The target was the acyl carrier protein from Desulfosporosinus.

Target sequence: MFNQVVAIITKYQDANLEKIHKDSHLIHDLSLNSLEIVEMVCDLEESFGIEIPDAHISQFKTIGDILEYLDQRTHQQVLS

Starting antibody Fv, with the heavy chain (HC) and light chain (LC) each numbered sequentially: VH: QVQLQQSGPELVRPGASVKMSCKASGYTFTSKFIHWVKQRPGQALEWIGMIDPDDGETTLNQKFRGKATLNVDKSSNTAYMQLSSLTSEDSAVYYCARLDFSGAYWGQGTTLTVSS VL: DIQMTQSPASLSASVGETVTITCRASENIRIDLTWYQQKQGKSPQLLVYNANRLAEGVPSRFSGSGSGTQFSLKINSLQPEDFGGYFCQHDYSLPYTFGGGTKLEVK

The predicted pose of the binder on its target:
């Protein structure tokens, strides 16, 4: 799961893979803007076959938040 | 241990304002939104709104626009809610809460009594 | 706003019985339904999230089910500590809204 999420994020940023951990902040650490976050979420919805309500998207702050969310909605274990 | 410690009960007159607090501990304060909820006896709970402690951005239930104002102080790990132009309809228990996707942590509540 | 209609408003039962409480949403909320327990004078305690996921530390005699607009909380083999208030909440959209509650009383 972590690798799938990272693969999606790297479509939107020339991110240094060493900066990408569960504690990485989408804005402060990964420098994603609002549009990139929305587009990334759309890719997550397509990749994982789920719908993510807007009320939940607005509360995503870190990669860890996304991993926890996906684990609970898809019943897949999060890579530790 | 995640803890939300709320300020004590308030007794105020109609027309006044009140500011109540919610001190967070046991986690990184800026990592999660703080929600506020109103509970009156015999009525369903009402979601007032939420605040991002990282940048202070708020989202309010339309019902509470002009009534509630949400703020945070990052240096003290404390969220605040101010209620203005108080009437008897504002008498309630008010909760702050962290409403995670897989968890929920509620303060003990602040009782507000608005009496003439 | 999405309205949550909870039933029954009150329920009497004996220790050892099985009870079911229901919540209906006025719109499709997928699986974004939460159940809380609230004892009189206390803050809410999380029981179930995402319609059917038990929160940490919640006994397995509790179970949630449903999706879309119809949801249920089932308590098998009631224990003395299970009596109190129960309510549902959706987090599908803003504002969040709550059911009117169910008071579960000992017979």
């Amino acid at each position: 799961m972590f690798n799938q999420v990272v693969a999606i994020i790297t479509k939107y940023q020339d991110a240094n893979l060493e900066k990408i951990h569960k504690d990485s902040h989408l804005i402060h650490d990964l420098s994603l803007n609002s549009l990139e976050i929305v587009e990334m979420v759309c890719d997550l919805e397509e990749s994982f076959g789920i719908e993510i309500p807007d009320a939940h998207i607005s509360q995503f702050k870190t990669i860890g938040d996304i991993l926890e969310y996906l684990d609970q909605r898809t019943h897949q274990q999060v890579l530790s | 241990q995640v803890q939300l410690q709320q300020s004590g009960p308030e007794l105020v007159r109609p027309g006044a304002s009140v500011k109540m607090s919610c001190k967070a501990s046991g986690y990184t304060f800026t990592s999660k939104f703080i929600h506020w909820v109103k509970q009156r006896p015999g009525q369903a709970l009402e979601w007032i709104g939420m605040i991002d402690p990282d940048d202070g951005e708020t989202t309010l239930n339309q019902k509470f626009r002009g009534k509630a104002t949400l703020n945070v102080d990052k240096s003290s790990n404390t969220a605040y809610m101010q209620l203005s132009s108080l009437t008897s309809e504002d008498s309630a228990v008010y909760y702050c809460a962290r409403l995670d996707f897989s968890g929920a942590y509620w303060g003990q509540g602040t009782t507000l009594t608005v009496s003439s | 706003d999405i309205q949550m209609t909870q039933s029954p408003a009150s329920l009497s039962a004996s220790v050892g019985e099985t009870v079911t409480i229901t919540c209906r949403a006025s719109e499709n909320i997928r699986i974004d339904l939460t159940w809380y327990q609230q004892k009189q004078g206390k803050s809410p305690q999380l029981l179930v999230y995402n319609a059917n996921r038990l929160a940490e530390g919640v006994p397995s005699r509790f179970s949630g089910s449903g999706s879309g607009t119809q949801f249920s909380l089932k308590i098998n083999s009631l224990q003395p500590e299970d009596f109190g208030g129960y309510f549902c909440q959706h987090d599908y959209s803003l504002p969040y809204t709550f059911g009117g509650g169910t008071k579960l009383e000992v017979k």

The effect of every mutation was inferred from structure prediction, so structures and outcomes alike were computed rather than measured.

The first step combined HC F101Y, LC D32F and LC R53N, which together were predicted to benefit binding. In CDR-H3, HC F101 had rested against the target's H56, F60 and Y69. The tyrosine kept H56 and Y69, left F60 and hydrogen bonded to Q59. In CDR-L1, LC D32 gave up a salt bridge with target R73, and the phenylalanine lay across P53, H56 and R73, all of which offer surfaces that suit an aromatic ring. LC 53, in CDR-L2, stayed peripheral. Elsewhere, HC K32 gained a salt bridge with target E68, while HC D54 lost its hydrogen bond to target H28. No single mutation could be credited, and the triple mutant became the parent.

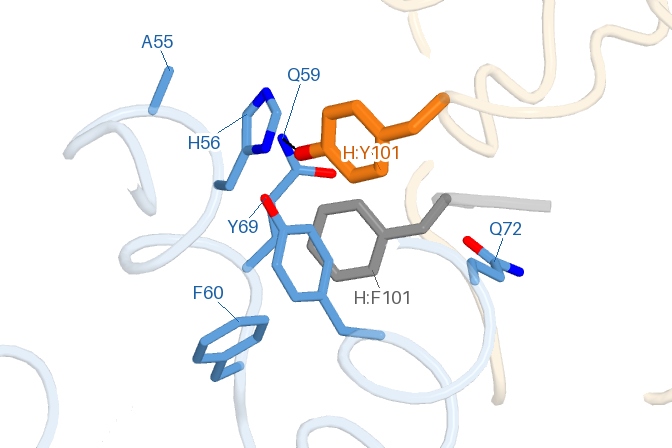
HC F101Y with target A55, H56, Q59, F60, Y69 and Q72, showing the old side chain in gray, the new one in orange and the target residues in blue. Dashes in these pictures mark polar contacts in a single prediction; the discussion ignores those that don't recur across predictions.

With HC F33E, HC M50S and LC F32L engineered in, the target was expected to find the antibody a far looser partner. HC F33 in CDR-H1 and HC M50 in CDR-H2 had both leaned on target Q59, and LC F32 had covered P53, H56 and R73. The variant could not be placed reliably, so there were no new contacts to read. Losing so much nonpolar surface at once was a plausible cause, but the blame could not be divided. The parent was kept.

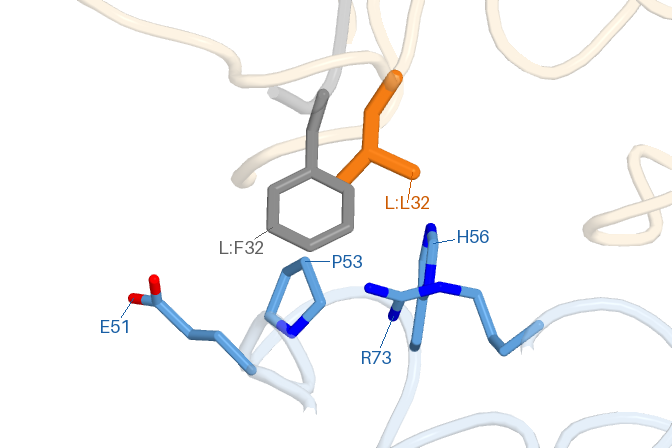
LC F32L with target E51, P53, H56 and R73.

The HC T30I variant's predicted binding paralleled the parent's. This CDR-H1 threonine had only grazed target K61, and the isoleucine formed a backbone hydrogen bond to it. LC N53 also came against target Q76. A main-chain bond needs no particular side chain, which may be why the change mattered little. It was not carried forward.

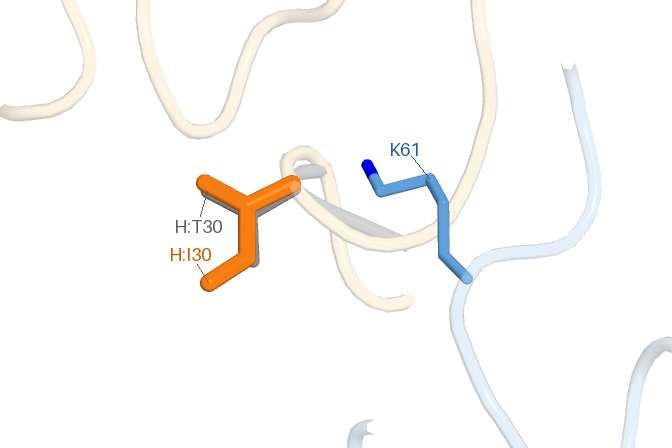
HC T30I beside target K61, with the old binder laid onto the new pose.

Taken alone, LC L94W was computed to bind about as tightly as the parent. Leucine and tryptophan at this CDR-L3 position both sat against target A55. An alanine offers little to bury, and the larger ring found no further partner, so the leucine stayed.

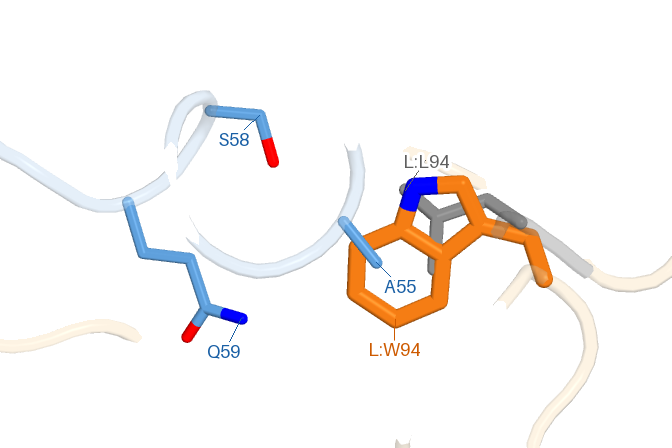
LC L94W with target A55, S58 and Q59.

Next door, LC S93G was predicted to be detrimental to binding. Serine and glycine each just brushed target A55, so the contacts did not explain the loss. Glycine may have made CDR-L3 more flexible, and the serine was retained.

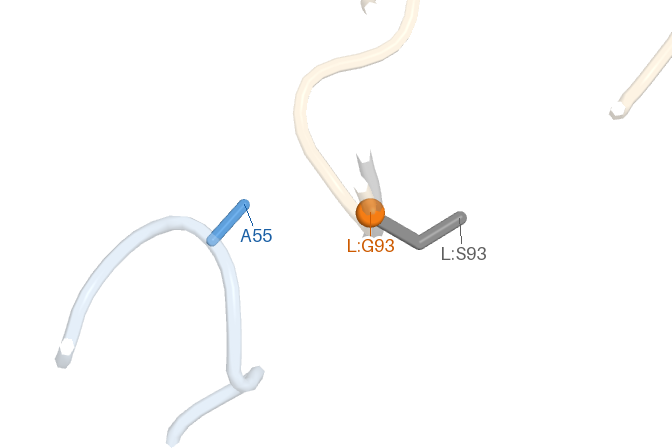
LC S93G beside target A55.

Given LC D91L, the antibody was modelled as a looser partner for the target. This CDR-L3 aspartate had hydrogen bonded to target H56 through both its backbone and its side chain. Leucine preserved only the backbone bond. It is similar in size but has no acceptor to offer an imidazole, which suggested that the carboxylate mattered. The mutation was dropped.

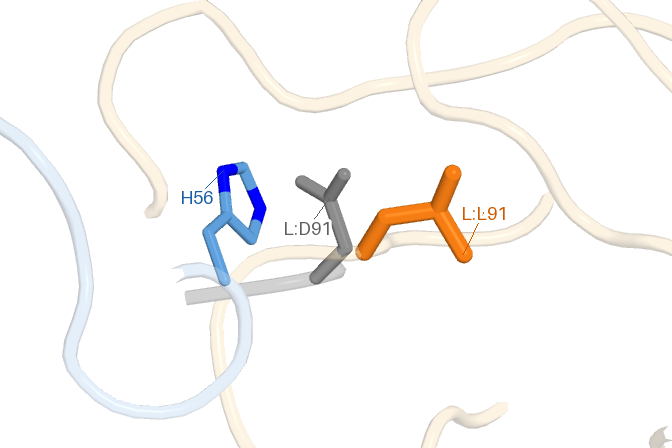
LC D91L with target H56.

The HC D54F variant underperformed the parent in predicted binding. The aspartate, in CDR-H2, had been in only marginal contact with target K61, whereas the phenylalanine settled against H28 in a target loop. The new contact did not account for the decline. Perhaps a negative charge near the lysine was worth more than a ring at the edge of the site. The aspartate stayed.

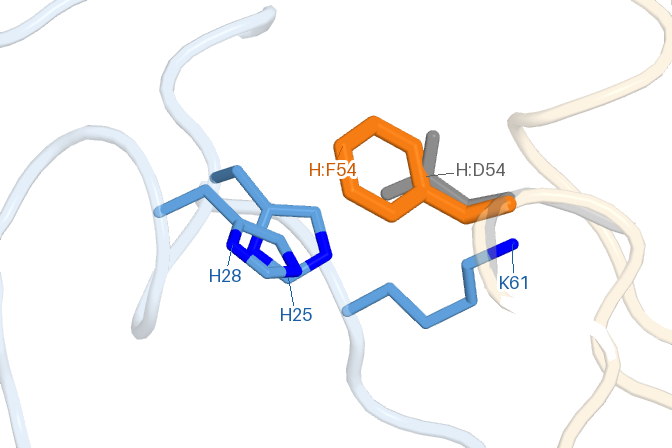
HC D54F with target H25, H28 and K61, the old binder laid onto the new pose.

On its own, LC Y96S was expected to bind less tightly than the parent. The CDR-L3 tyrosine had hydrogen bonded to target Q59, while serine made no lasting contact with the target. It carries a hydroxyl too, but presumably on too short a side chain. HC Y101 picked up a hydrogen bond to the backbone of target H56, which evidently did not compensate, and the parent stood.

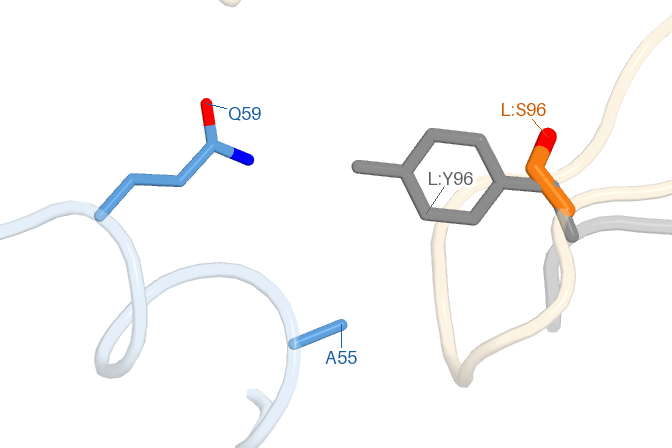
LC Y96S with target A55 and Q59.

Applied to this parent, HC G103R was predicted to be beneficial. Neither the glycine nor the arginine at this CDR-H3 position held a steady contact with the target. HC Y101 gained the hydrogen bond to the target H56 backbone, but that had also appeared with LC Y96S, so the contacts gave no clear explanation. Replacing glycine may have steadied the loop, or the positive charge may have suited an acidic target. This variant became the parent.

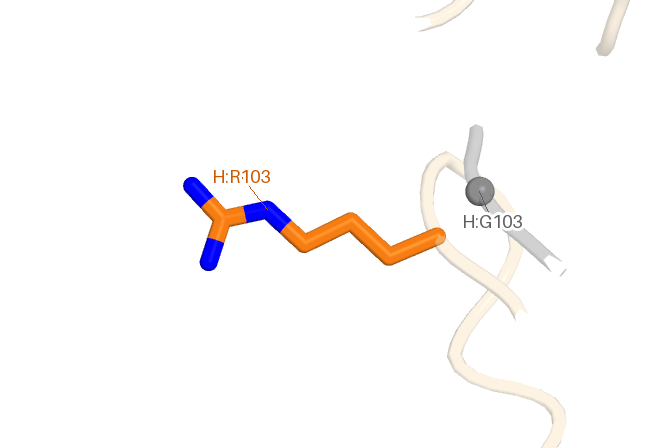
HC G103R, with no target residue close enough to be drawn.

When LC F32D restored the starting residue, the target was predicted to find the antibody a looser partner. The phenylalanine had spanned target P53, H56 and R73, but aspartate reached only P53 and did not recover its original salt bridge. HC Y101 moved against target Q72 and lost its hydrogen bonds to Q59 and the H56 backbone, while HC D100 ended up near the like charge of target E68. The ring seemed to fill this patch and perhaps to support CDR-H3 as well, and it was kept.

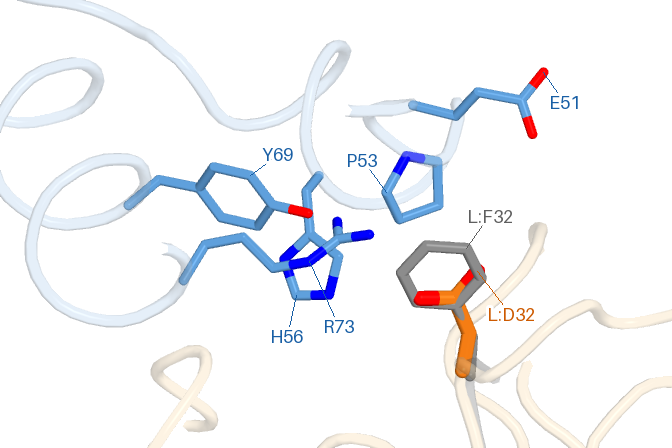
LC F32D with target E51, P53, H56, Y69 and R73.

The HC S102P variant's computed binding outperformed the parent's. The CDR-H3 serine had both lain against target Q72 and hydrogen bonded to it, and proline kept only the packing. Around it, HC R103 now formed a salt bridge with target E68, HC Y101 met target R73, and LC Y92 made a main-chain hydrogen bond with target A55. In exchange, HC M50 left target Q59, and HC Y101 lost its bonds to Q59 and the H56 backbone. Proline restricts the backbone, so it may have held the loop in a shape that better fitted the target helix bearing E68 to R73. The variant took over as parent.

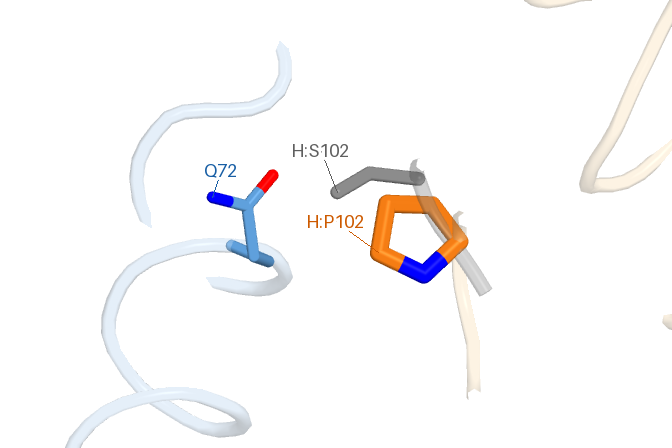
HC S102P with target Q72.

By itself, LC F32V was modelled as binding less tightly than the parent. Valine, like aspartate before it, touched target P53 but lost H56 and R73. The framework residue LC Y49 also lost its packing and hydrogen bond with target Q76. Since an acidic and a nonpolar replacement had fallen short in much the same way, the position appeared to need the reach and flat face of the ring, which remained in place.

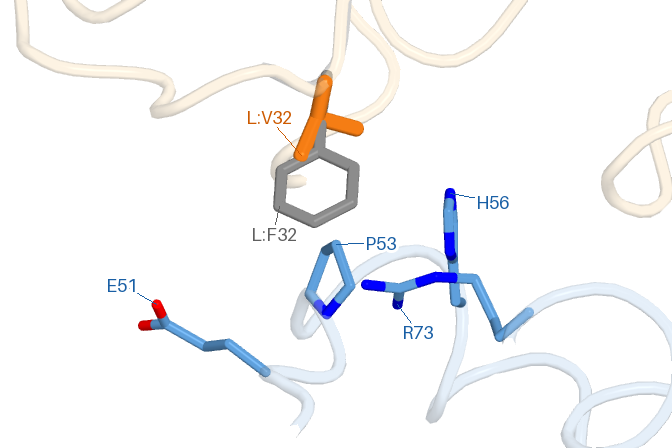
LC F32V with target E51, P53, H56 and R73.

The mutation LC Y96W was predicted to hurt binding. Tryptophan leaned on target A55 but did not reproduce the tyrosine's hydrogen bond to Q59. Serine had offered a hydroxyl without the ring, and tryptophan a ring without the hydroxyl, so the two results suggested that both were needed. The tyrosine stayed.

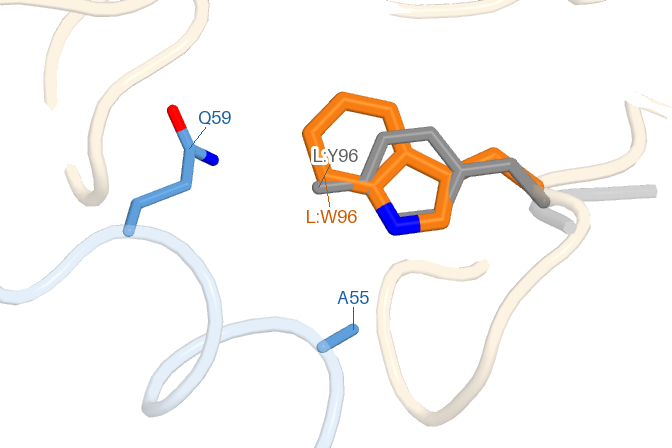
LC Y96W with target A55 and Q59.

With HC D52K, HC D55P and LC Y49L introduced together, the target was expected to find the antibody a much looser partner. In CDR-H2, HC D52 had formed a salt bridge with target K61, and HC D55 had skimmed H28. LC Y49 had lain against target Q76 and hydrogen bonded to it. No dependable binding mode emerged for the variant. A lysine facing K61 would be repelled, proline could distort the loop, and leucine has no hydroxyl for Q76, but these effects were not separated. None of the mutations was kept.

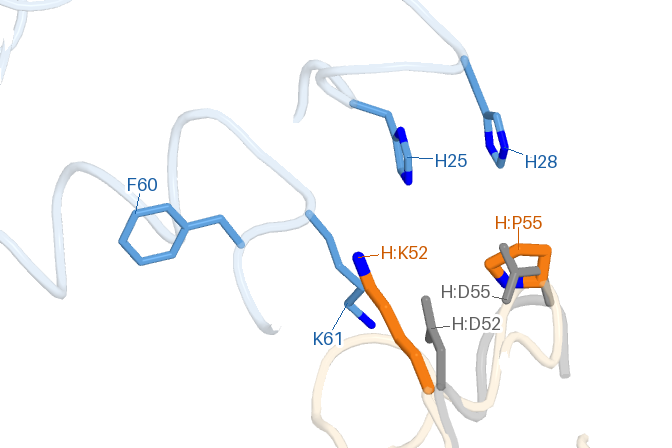
HC D52K and HC D55P with target H25, H28, F60 and K61, the variant laid onto the earlier design's pose.

The LC Y96D variant fell far below the parent in predicted binding. The tyrosine had bonded to target Q59, but with aspartate the arrangement of the complex was too uncertain to assign contacts. Like serine, aspartate probably lacked the reach, and it may also have put a poorly solvated charge into the interface. The parent was unchanged.

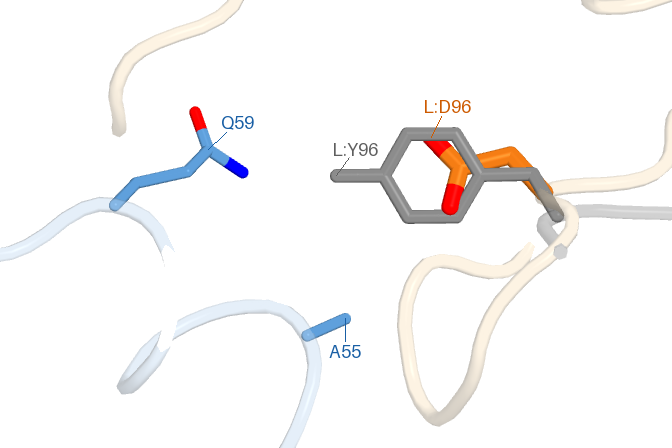
LC Y96D with target A55 and Q59.

Taken alone, LC Y92R was computed to bind less tightly than the parent. The CDR-L3 tyrosine had rested on target P53. Arginine lost that contact, kept the main-chain bond with A55, and added another with target D54 and a salt bridge with E51. Some packing was gained nearby, including HC M50 against target Q59, but LC D91 lost its backbone bond to target H56 and LC Y49 its bond to target Q76. A probably exposed salt bridge seemed a poor trade for these bonds and a ring against proline, and the tyrosine was retained.

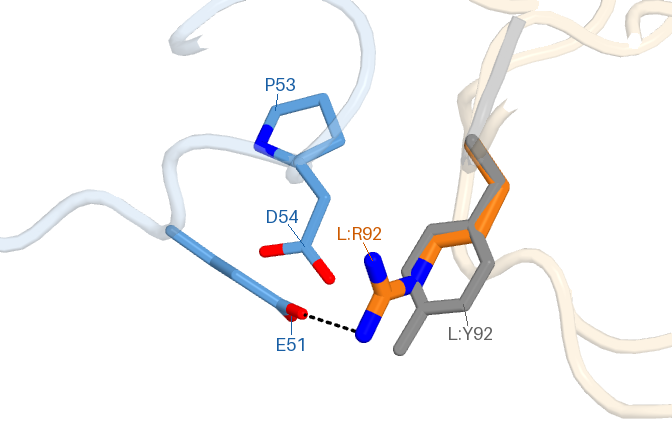
LC Y92R with target E51, P53 and D54.

The best design overall was the one reached with HC S102P. It carried HC F101Y, HC S102P, HC G103R, LC D32F and LC R53N, had a confidently modelled interface, and was predicted to bind far better than the starting antibody.

Final sequences: VH: QVQLQQSGPELVRPGASVKMSCKASGYTFTSKFIHWVKQRPGQALEWIGMIDPDDGETTLNQKFRGKATLNVDKSSNTAYMQLSSLTSEDSAVYYCARLDYPRAYWGQGTTLTVSS VL: DIQMTQSPASLSASVGETVTITCRASENIRIFLTWYQQKQGKSPQLLVYNANNLAEGVPSRFSGSGSGTQFSLKINSLQPEDFGGYFCQHDYSLPYTFGGGTKLEVK

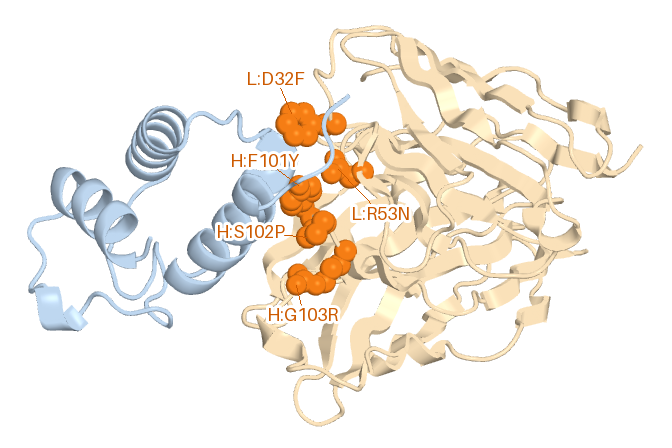
The whole final complex, with the target in pale blue, the binder in pale orange and the side chains that differ from the start as orange spheres.

For this target, the predictions favored aromatic cover over P53, H56, Y69 and R73, supplied by LC F32, LC Y92 and HC Y101. They also favored well-placed polar partners: aspartate at LC 91 for target H56, and tyrosine at LC 96 for target Q59, which HC H35 and the HC L99 backbone also engaged. In CDR-H3 they preferred proline at HC 102 against target Q72 and arginine at HC 103 near target E68. The modelled interface further paired HC K32 with E68, HC D52 with K61, LC R30 with E51, LC Y49 and HC Y101 with Q76, and HC F33 with Q59 and K61, though these contacts were not tested singly.

Isoleucine at HC 30 and tryptophan at LC 94 were tolerated without predicted gain. The predictions argued against shrinking LC F32, replacing LC Y96, putting nonpolar residues at LC 91 or HC 54, placing glycine at LC 93, and trading the ring of LC Y92 for a salt bridge.